A leucine on a target helix gives this site its character: it offers a greasy patch, with alanines and an arginine on the same helix and a second arginine at the start of another. The target is a DNA-binding transcriptional regulator of the ArsR family from an Alphaproteobacteria species. The binder is a 63-residue miniprotein. Everything here, structures and binding effects alike, comes from computational prediction; nothing was measured in the laboratory.

The target sequence: MNIQELEKNSENAANFLKLLASGPRLLILCQLVEGEQNVGTLAERTGLRMTTVSQHMALMRAQSVVSTRRDGTTIYYSLASPIVEEVLAVLHKGFCE

The starting binder: SNNHNGLSPEEVQEIRDKARELAKDSAGLQPRVVYRAALTMYDGSEDAADVFMEAFLEAVAAQ

This is the structural model for those sequences.
């Protein structure tokens, strides 16, 4: 691995961590660990407004952290990144146990 | 699609308010990621995404 590849990998990792550096996004992601959910259910369970959840979902979708499945007029969000799942498990153990 | 002339002043203000709110905890995200998200929020409208992006960057700079 040359120096340019190492620097790119570190930038990618930093950008990934910046996406997780948000209380609202972490709350949403923790709910998704249990399975796919729509925006209404996520807003209800996190205490966030639906518009806030939708904005954060657009960000996380743009970086492939979540993916969508459409069922009629309802969109379900799910985790799409194994690395995020591992990080969430570590954070949960460190801050919630 | 339409330029920002197709957006009412009320729509522009709402977009700007949402962008400022997101900037509070998302200032470090790459502009291209934020722009792509804005396009998703506004159904591919470049006019709306441009308004969002301008307000987002303005809010980031003010921090």
């Amino acid at each position: 691995m040359n120096i340019q590849e190492l620097e790119k990998n570190s930038e990618n990792a930093a950008n990934f961590l910046k996406l997780l550096a948000s209380g609202p996004r972490l709350l949403i992601l923790c709910q998704l660990v249990e399975g796919e959910q729509n925006v209404g259910t996520l807003a209800e369970r996190t205490g966030l407004r639906m518009t806030t959840v939708s904005q954060h979902m657009a960000l996380m979708r743009a970086q492939s952290v979540v993916s969508t499945r459409r069922d009629g007029t309802t969109i379900y969000y799910s985790l799409a990144s194994p690395i995020v799942e591992e990080v969430l498990a570590v954070l949960h153990k460190g801050f919630c146990e | 699609s339409n330029n920002h002339n197709g957006l009412s002043p009320e729509e522009v203000q709402e977009i700007r308010d949402k962008a400022r709110e997101l900037a509070k905890d998302s200032a470090g995200l790459q502009p291209r990621v934020v722009y792509r998200a804005a396009l998703t929020m506004y159904d591919g409208s470049e006019d709306a995404a441009d308004v969002f992006m301008e307000a987002f960057l303005e809010a980031v700079a003010a921090q």

That leucine is the target's Leu59. In the starting model, the binder's Leu22 (helix 1), Leu29 (the loop after it) and Ala37 (helix 2) all pack against it. Around them, the binder's Asp25 pairs with the target's Arg25 and Ser22, Gln30 meets Asn15, Val33 lies on Gln63, and Met41 covers Gln55 and Ala58. Each mutant below is compared with the working design, the best so far, and its mutation is kept only if it ranks better.

The first mutant carries Gly28→Asp, in the binder's loop. It ranks worse than the working design, so glycine stays. Gly28 only grazes the target's Lys18, and with aspartate the model no longer places this residue reliably. Opposite charges should attract here, so the contacts do not explain the loss.

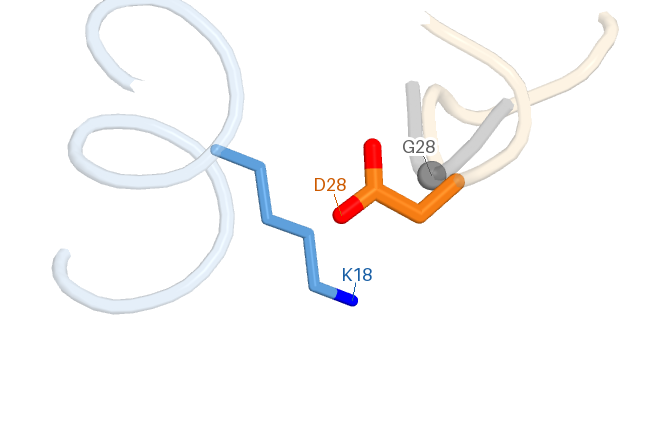
Gly28→Asp near the target's Lys18 (blue), with the old side chain in gray and the new one in orange. Here and below, any dashes link polar atoms that lie close in one sampled model; only those that persist from model to model count as bonds in the text.

Next comes Ala37→Gly, on helix 2. This mutant outperforms the working design in silico, and glycine is carried forward. Ala37 packs against the target's Ala58 and Leu59; Gly37 makes only light contact with those two and Ala62. Less contact with a better rank suggests that small size matters more than added grease at this close approach.

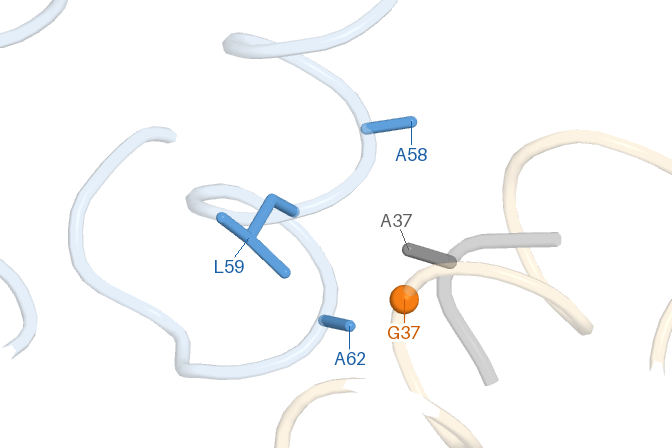
Ala37→Gly beside the target's Ala58, Leu59 and Ala62.

In the loop, the next mutation is Leu29→Tyr. It is predicted to diminish binding severely, and leucine is retained. Leu29 nestles against the target's Lys18, Leu19 and Leu59, whereas Tyr29 has no dependable position in the model. A likely reason is that tyrosine's bulky ring does not fit where leucine does.

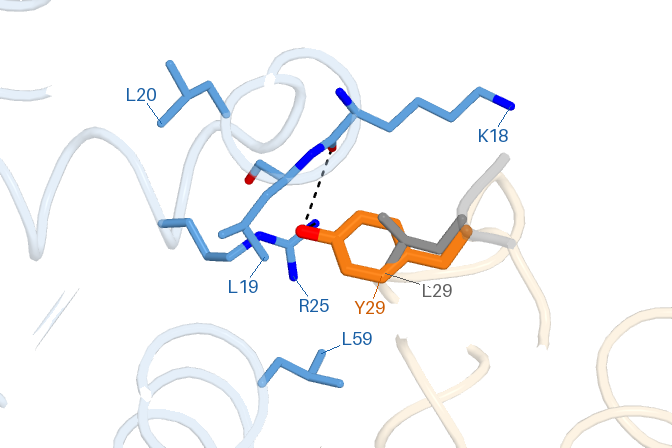
Leu29→Tyr with the target's Lys18, Leu19, Leu20, Arg25 and Leu59.

Met41→Ser changes helix 2 where it crosses the target's Gln55 and Ala58. The mutant ranks far worse, and the working design is unchanged. Met41 packs over both residues; the serine version gives no trustworthy interface to read. Serine is shorter and polar, so it probably cannot replace the nonpolar cover that methionine provides.

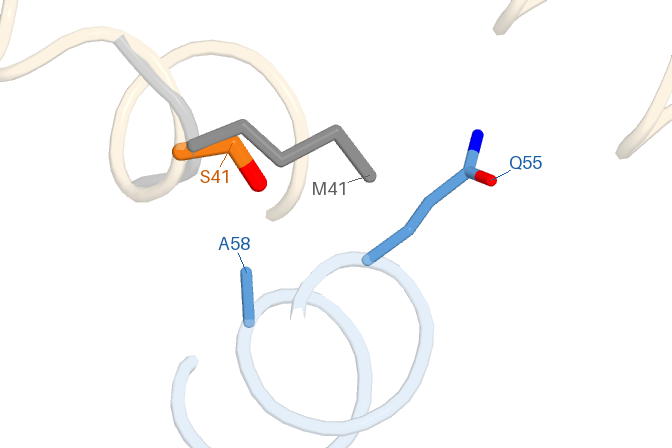
Met41→Ser, laid onto the earlier design's pose, near the target's Gln55 and Ala58.

Val33→Glu, also on helix 2, is predicted to destabilize the complex strongly. Valine remains. It packs on the target's Gln63, but the model cannot settle the glutamate. The probable cost is a charge placed where a compact nonpolar side chain had been, with no opposite charge recorded as its partner.

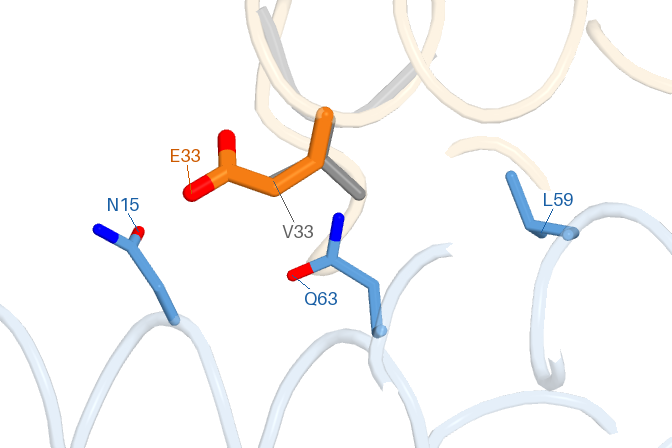
Val33→Glu, laid onto the earlier design's pose, near the target's Asn15, Leu59 and Gln63.

Leu29→Thr returns to the loop. This mutant underperforms by a wide margin in silico, so Leu29 stays. The leucine's packing on the target's Lys18, Leu19 and Leu59 gives way to an uncertain placement. Threonine is smaller and more polar, which plausibly leaves this greasy contact underfilled.

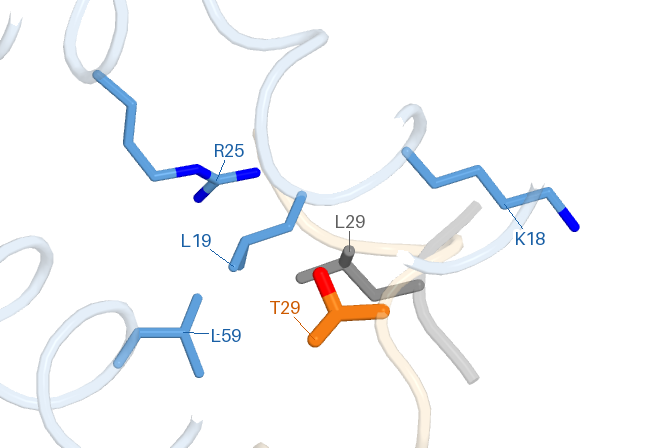
Leu29→Thr with the target's Lys18, Leu19, Arg25 and Leu59.

With Val33→Leu, helix 2 keeps a nonpolar residue but gains size. The mutant ranks worse, and valine is kept. Leu33 still packs on the target's Gln63 and also reaches Leu59, so the contact list actually grows. Perhaps the extra bulk is poorly accommodated, but the contacts themselves do not show why it loses.

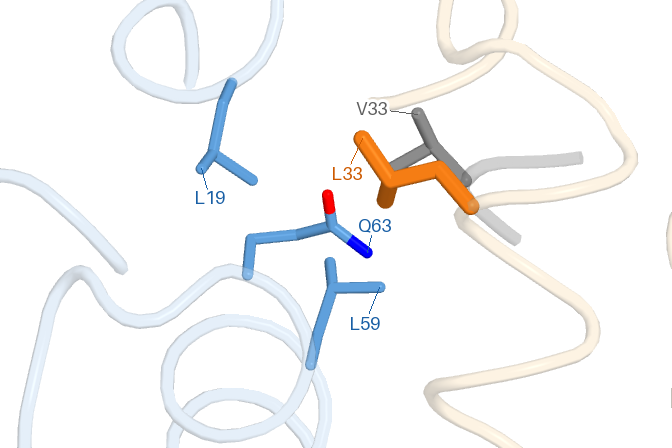
Val33→Leu beside the target's Leu19, Leu59 and Gln63.

Leu29→Met is a gentler swap in the loop, one nonpolar side chain for another. Even so, it is predicted to weaken the complex greatly, and the working design stands. Met29 holds on to the target's Leu19 and Leu59 but loses Lys18. Being nonpolar is apparently not enough here; the shape of the side chain seems to count too.

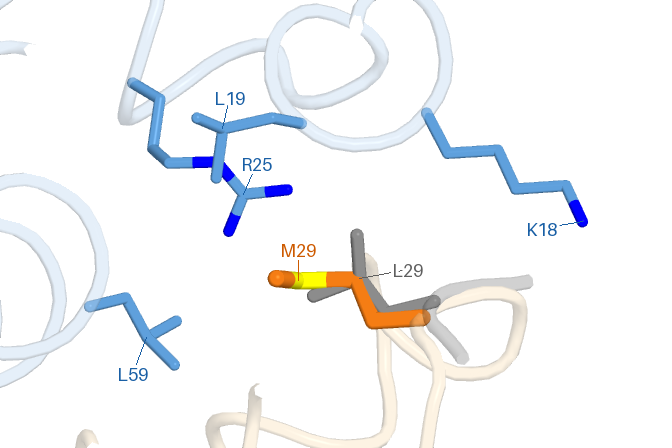
Leu29→Met with the target's Lys18, Leu19, Arg25 and Leu59.

Thr40→Glu puts a negative charge on helix 2. The mutant is predicted to boost binding, and glutamate joins the working design. Thr40 packs only on the target's Ala58. Glu40 keeps that contact, adds Ala62 and forms a salt bridge with Arg61, while the neighboring Met41 picks up Leu59. The attraction between opposite charges is the likeliest source of the gain.

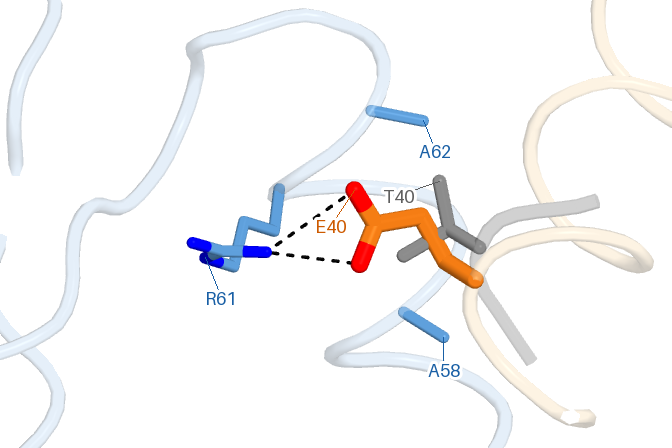
Thr40→Glu facing the target's Ala58, Arg61 and Ala62.

Lys18→Arg is a like-for-like change of charge on helix 1. It ranks about level with the working design, which therefore keeps its lysine. Lys18 hydrogen-bonds to the target's Thr51, and its backbone bonds to Gln55. Arg18 retains the backbone bond and trades Thr51 for further contact with Gln55. With the positive charge preserved, one polar contact seems to stand in for another.

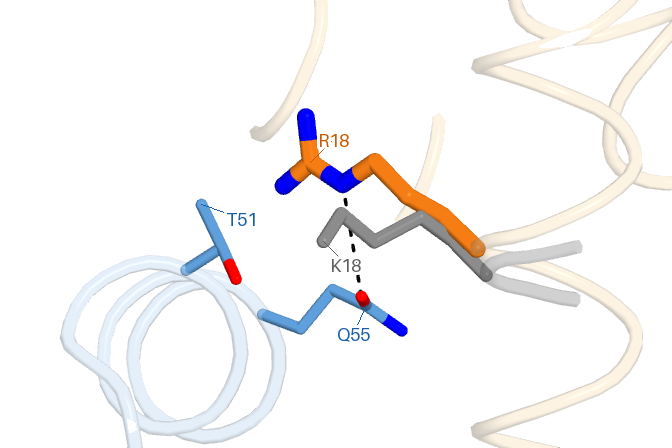
Lys18→Arg near the target's Thr51 and Gln55.

Gly37→Ala puts alanine back on helix 2, now with Glu40 present. This mutant ranks worse, and glycine stays. Ala37 packs on the target's Ala58 and Leu59 again, and Arg36 gains a hydrogen bond to the backbone of Ala62. Elsewhere, Asp25 loses Pro24, Glu40 loses Ala62 and Met41 loses Leu59. Even a methyl group may be slightly too much at this spot.

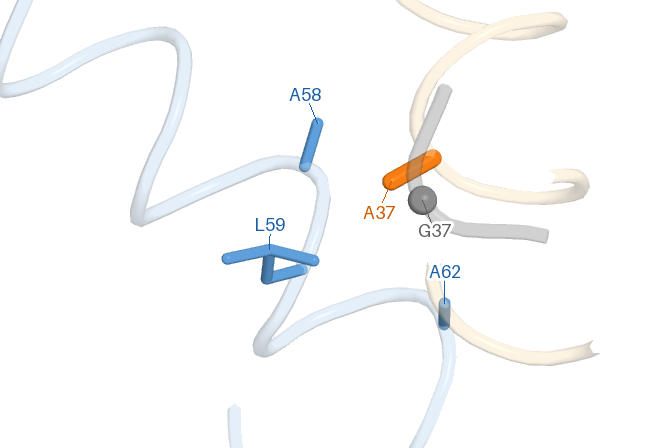
Gly37→Ala with the target's Ala58, Leu59 and Ala62.

Leu22→Ser, on helix 1, is predicted to diminish binding heavily. Leucine is retained. Leu22 packs squarely on the target's Leu59; Ser22 merely brushes Leu59 and Gln55. A small polar side chain is a poor match for a leucine, which probably accounts for much of the drop.

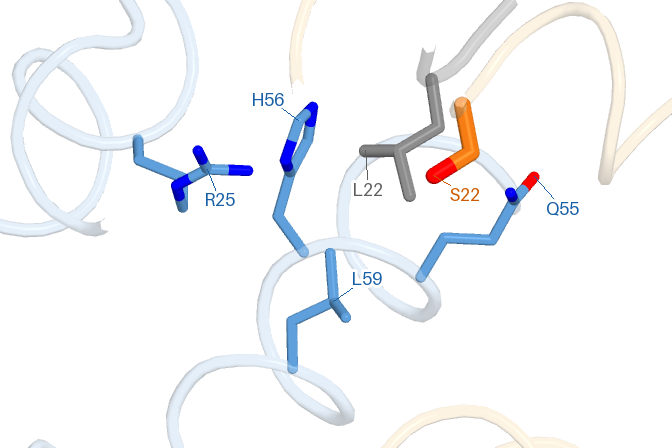
Leu22→Ser near the target's Arg25, Gln55, His56 and Leu59.

Leu29→Ile swaps leucine for its closest relative, equal in size and grease but branched differently. The mutant underperforms in silico, though less drastically than the other Leu29 variants, and leucine stays. Ile29 still packs on the target's Lys18, Leu19 and Leu59. Asp25 gains a salt bridge and a backbone hydrogen bond to Arg25, and Arg36 bonds to the backbone of Ala62, while Glu40 loses Ala62 and Met41 loses Leu59. Shape is a possible cause, but these mixed contacts do not settle it.

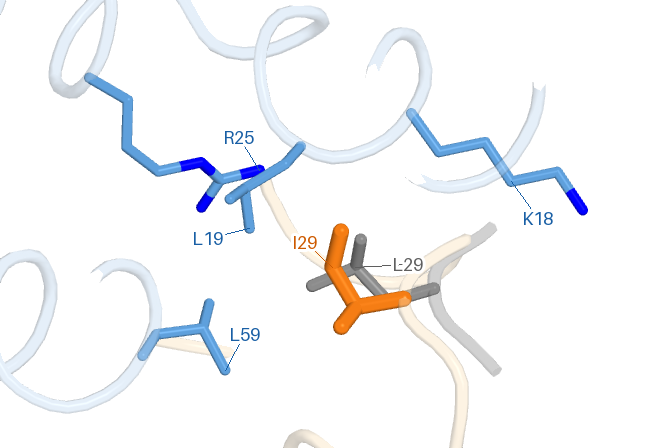
Leu29→Ile with the target's Lys18, Leu19, Arg25 and Leu59.

Val34→Tyr enlarges a helix 2 residue at the margin of the contact. It ranks far worse, and valine remains. Val34 only just reaches the target's Leu59, and Tyr34 has no reliable placement. The likely problem is size: a large ring where there was little contact to improve.

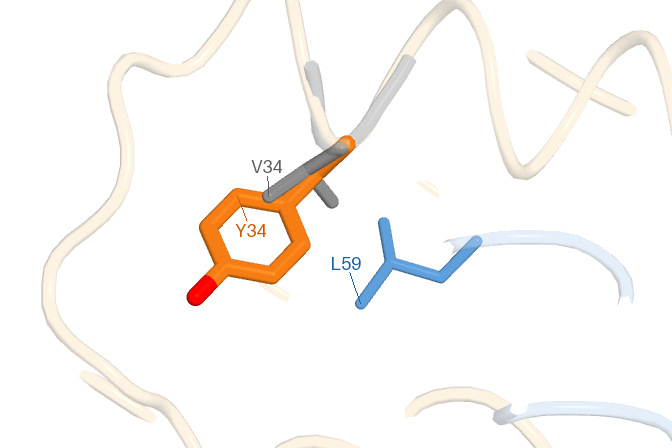
Val34→Tyr near the target's Leu59.

Asp25→Asn removes a charge at the end of helix 1 while barely changing the side chain's size. The mutant is predicted to destabilize the complex severely, so aspartate stays. Asp25 hydrogen-bonds to the target's Ser22 and packs on Pro24; Asn25 keeps only Pro24. The lost negative charge may matter as well, with the target's Arg25 close by.

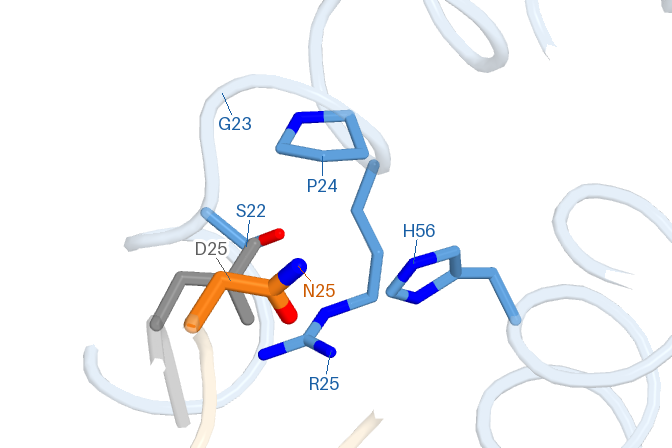
Asp25→Asn with the target's Ser22, Gly23, Pro24, Arg25 and His56.

Leu22→Tyr tests a large aromatic on helix 1. It ranks far worse, leaving the working design as it was. In place of Leu22's packing on the target's Leu59, the model offers no firm position for the tyrosine. The ring is probably too big for the space leucine occupies.

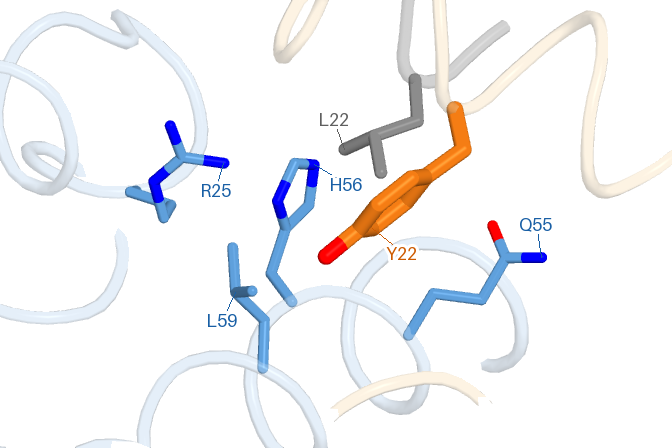
Leu22→Tyr near the target's Arg25, Gln55, His56 and Leu59.

Gly37→Phe makes the biggest change of size yet at this helix 2 position. The mutant is predicted to lose a great deal of binding, and glycine holds. Gly37 lightly touches the target's Ala58, Leu59 and Ala62, while Phe37 cannot be placed with confidence. Crowding is the natural inference.

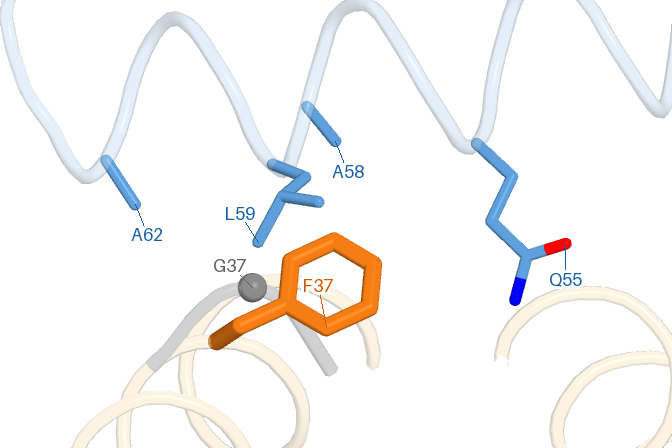
Gly37→Phe with the target's Gln55, Ala58, Leu59 and Ala62.

Asp25→Ser shortens the side chain and removes its charge. It underperforms badly in silico, and aspartate is kept. Like asparagine, Ser25 still packs on the target's Pro24 but loses the hydrogen bond to Ser22; Glu40 also shifts its packing from Ala62 to Arg61. A neutral polar group does not seem to replace the acid here.

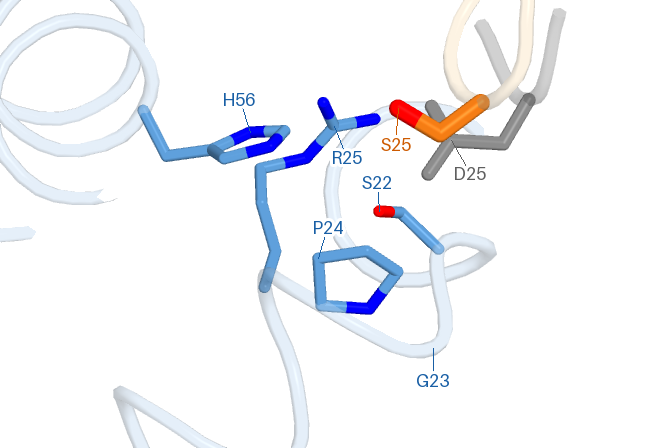
Asp25→Ser with the target's Ser22, Gly23, Pro24, Arg25 and His56.

Lys18→Gly strips the side chain from a helix 1 position. The mutant ranks better than the working design, and glycine is adopted. The hydrogen bond to the target's Thr51 disappears, while the backbone bond to Gln55 survives. The side chain therefore looks dispensable, though the contacts do not explain why removing it should help.

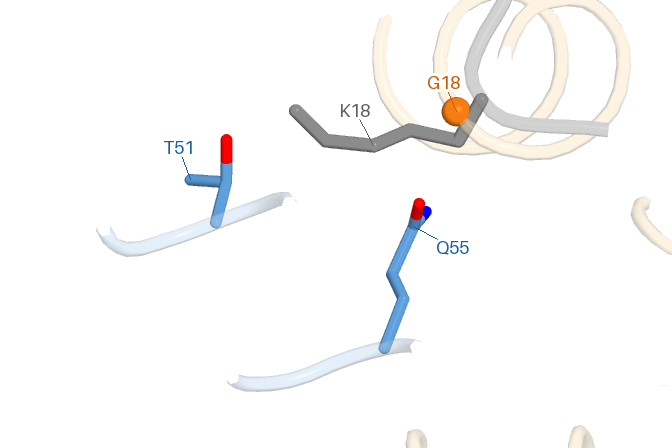
Lys18→Gly near the target's Thr51 and Gln55.

This mutant is the best design overall. It differs from the start by Lys18→Gly, Ala37→Gly and Thr40→Glu, and it ranks far better.

The final binder: SNNHNGLSPEEVQEIRDGARELAKDSAGLQPRVVYRGALEMYDGSEDAADVFMEAFLEAVAAQ

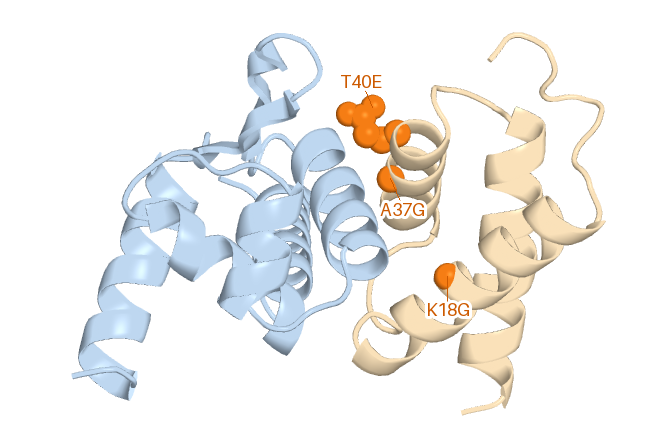
The whole final complex, with the target in pale blue, the binder in pale orange and the changed side chains as orange spheres.

What does this target want from a binder? Around its Leu59, the predictions favor leucine at binder positions 22 and 29. Serine and tyrosine both fail at 22, and at 29 even isoleucine and methionine rank lower. Position 33 favors valine over a larger leucine or a charged glutamate, and methionine at 41 is much preferred to serine, the only alternative tried there.

Where helix 2 comes close to the target's Ala58, Leu59 and Ala62, position 37 favors glycine; alanine costs something and phenylalanine far more. Position 34 is better left as valine than enlarged to tyrosine.

Charge pays where it has a partner. Glutamate at 40 is predicted to help by pairing with the target's Arg61, and aspartate at 25 outranks both neutral replacements near Ser22 and Arg25. Yet aspartate at 28 ranks worse despite a nearby lysine, so an opposite charge is no guarantee. At 18, the shared feature is the backbone bond to the target's Gln55: lysine and arginine rank alike and glycine ranks higher, for reasons the model leaves open. The things to avoid are bulk at the close approach, polar groups against the leucine patch, and the loss of the acid at 25.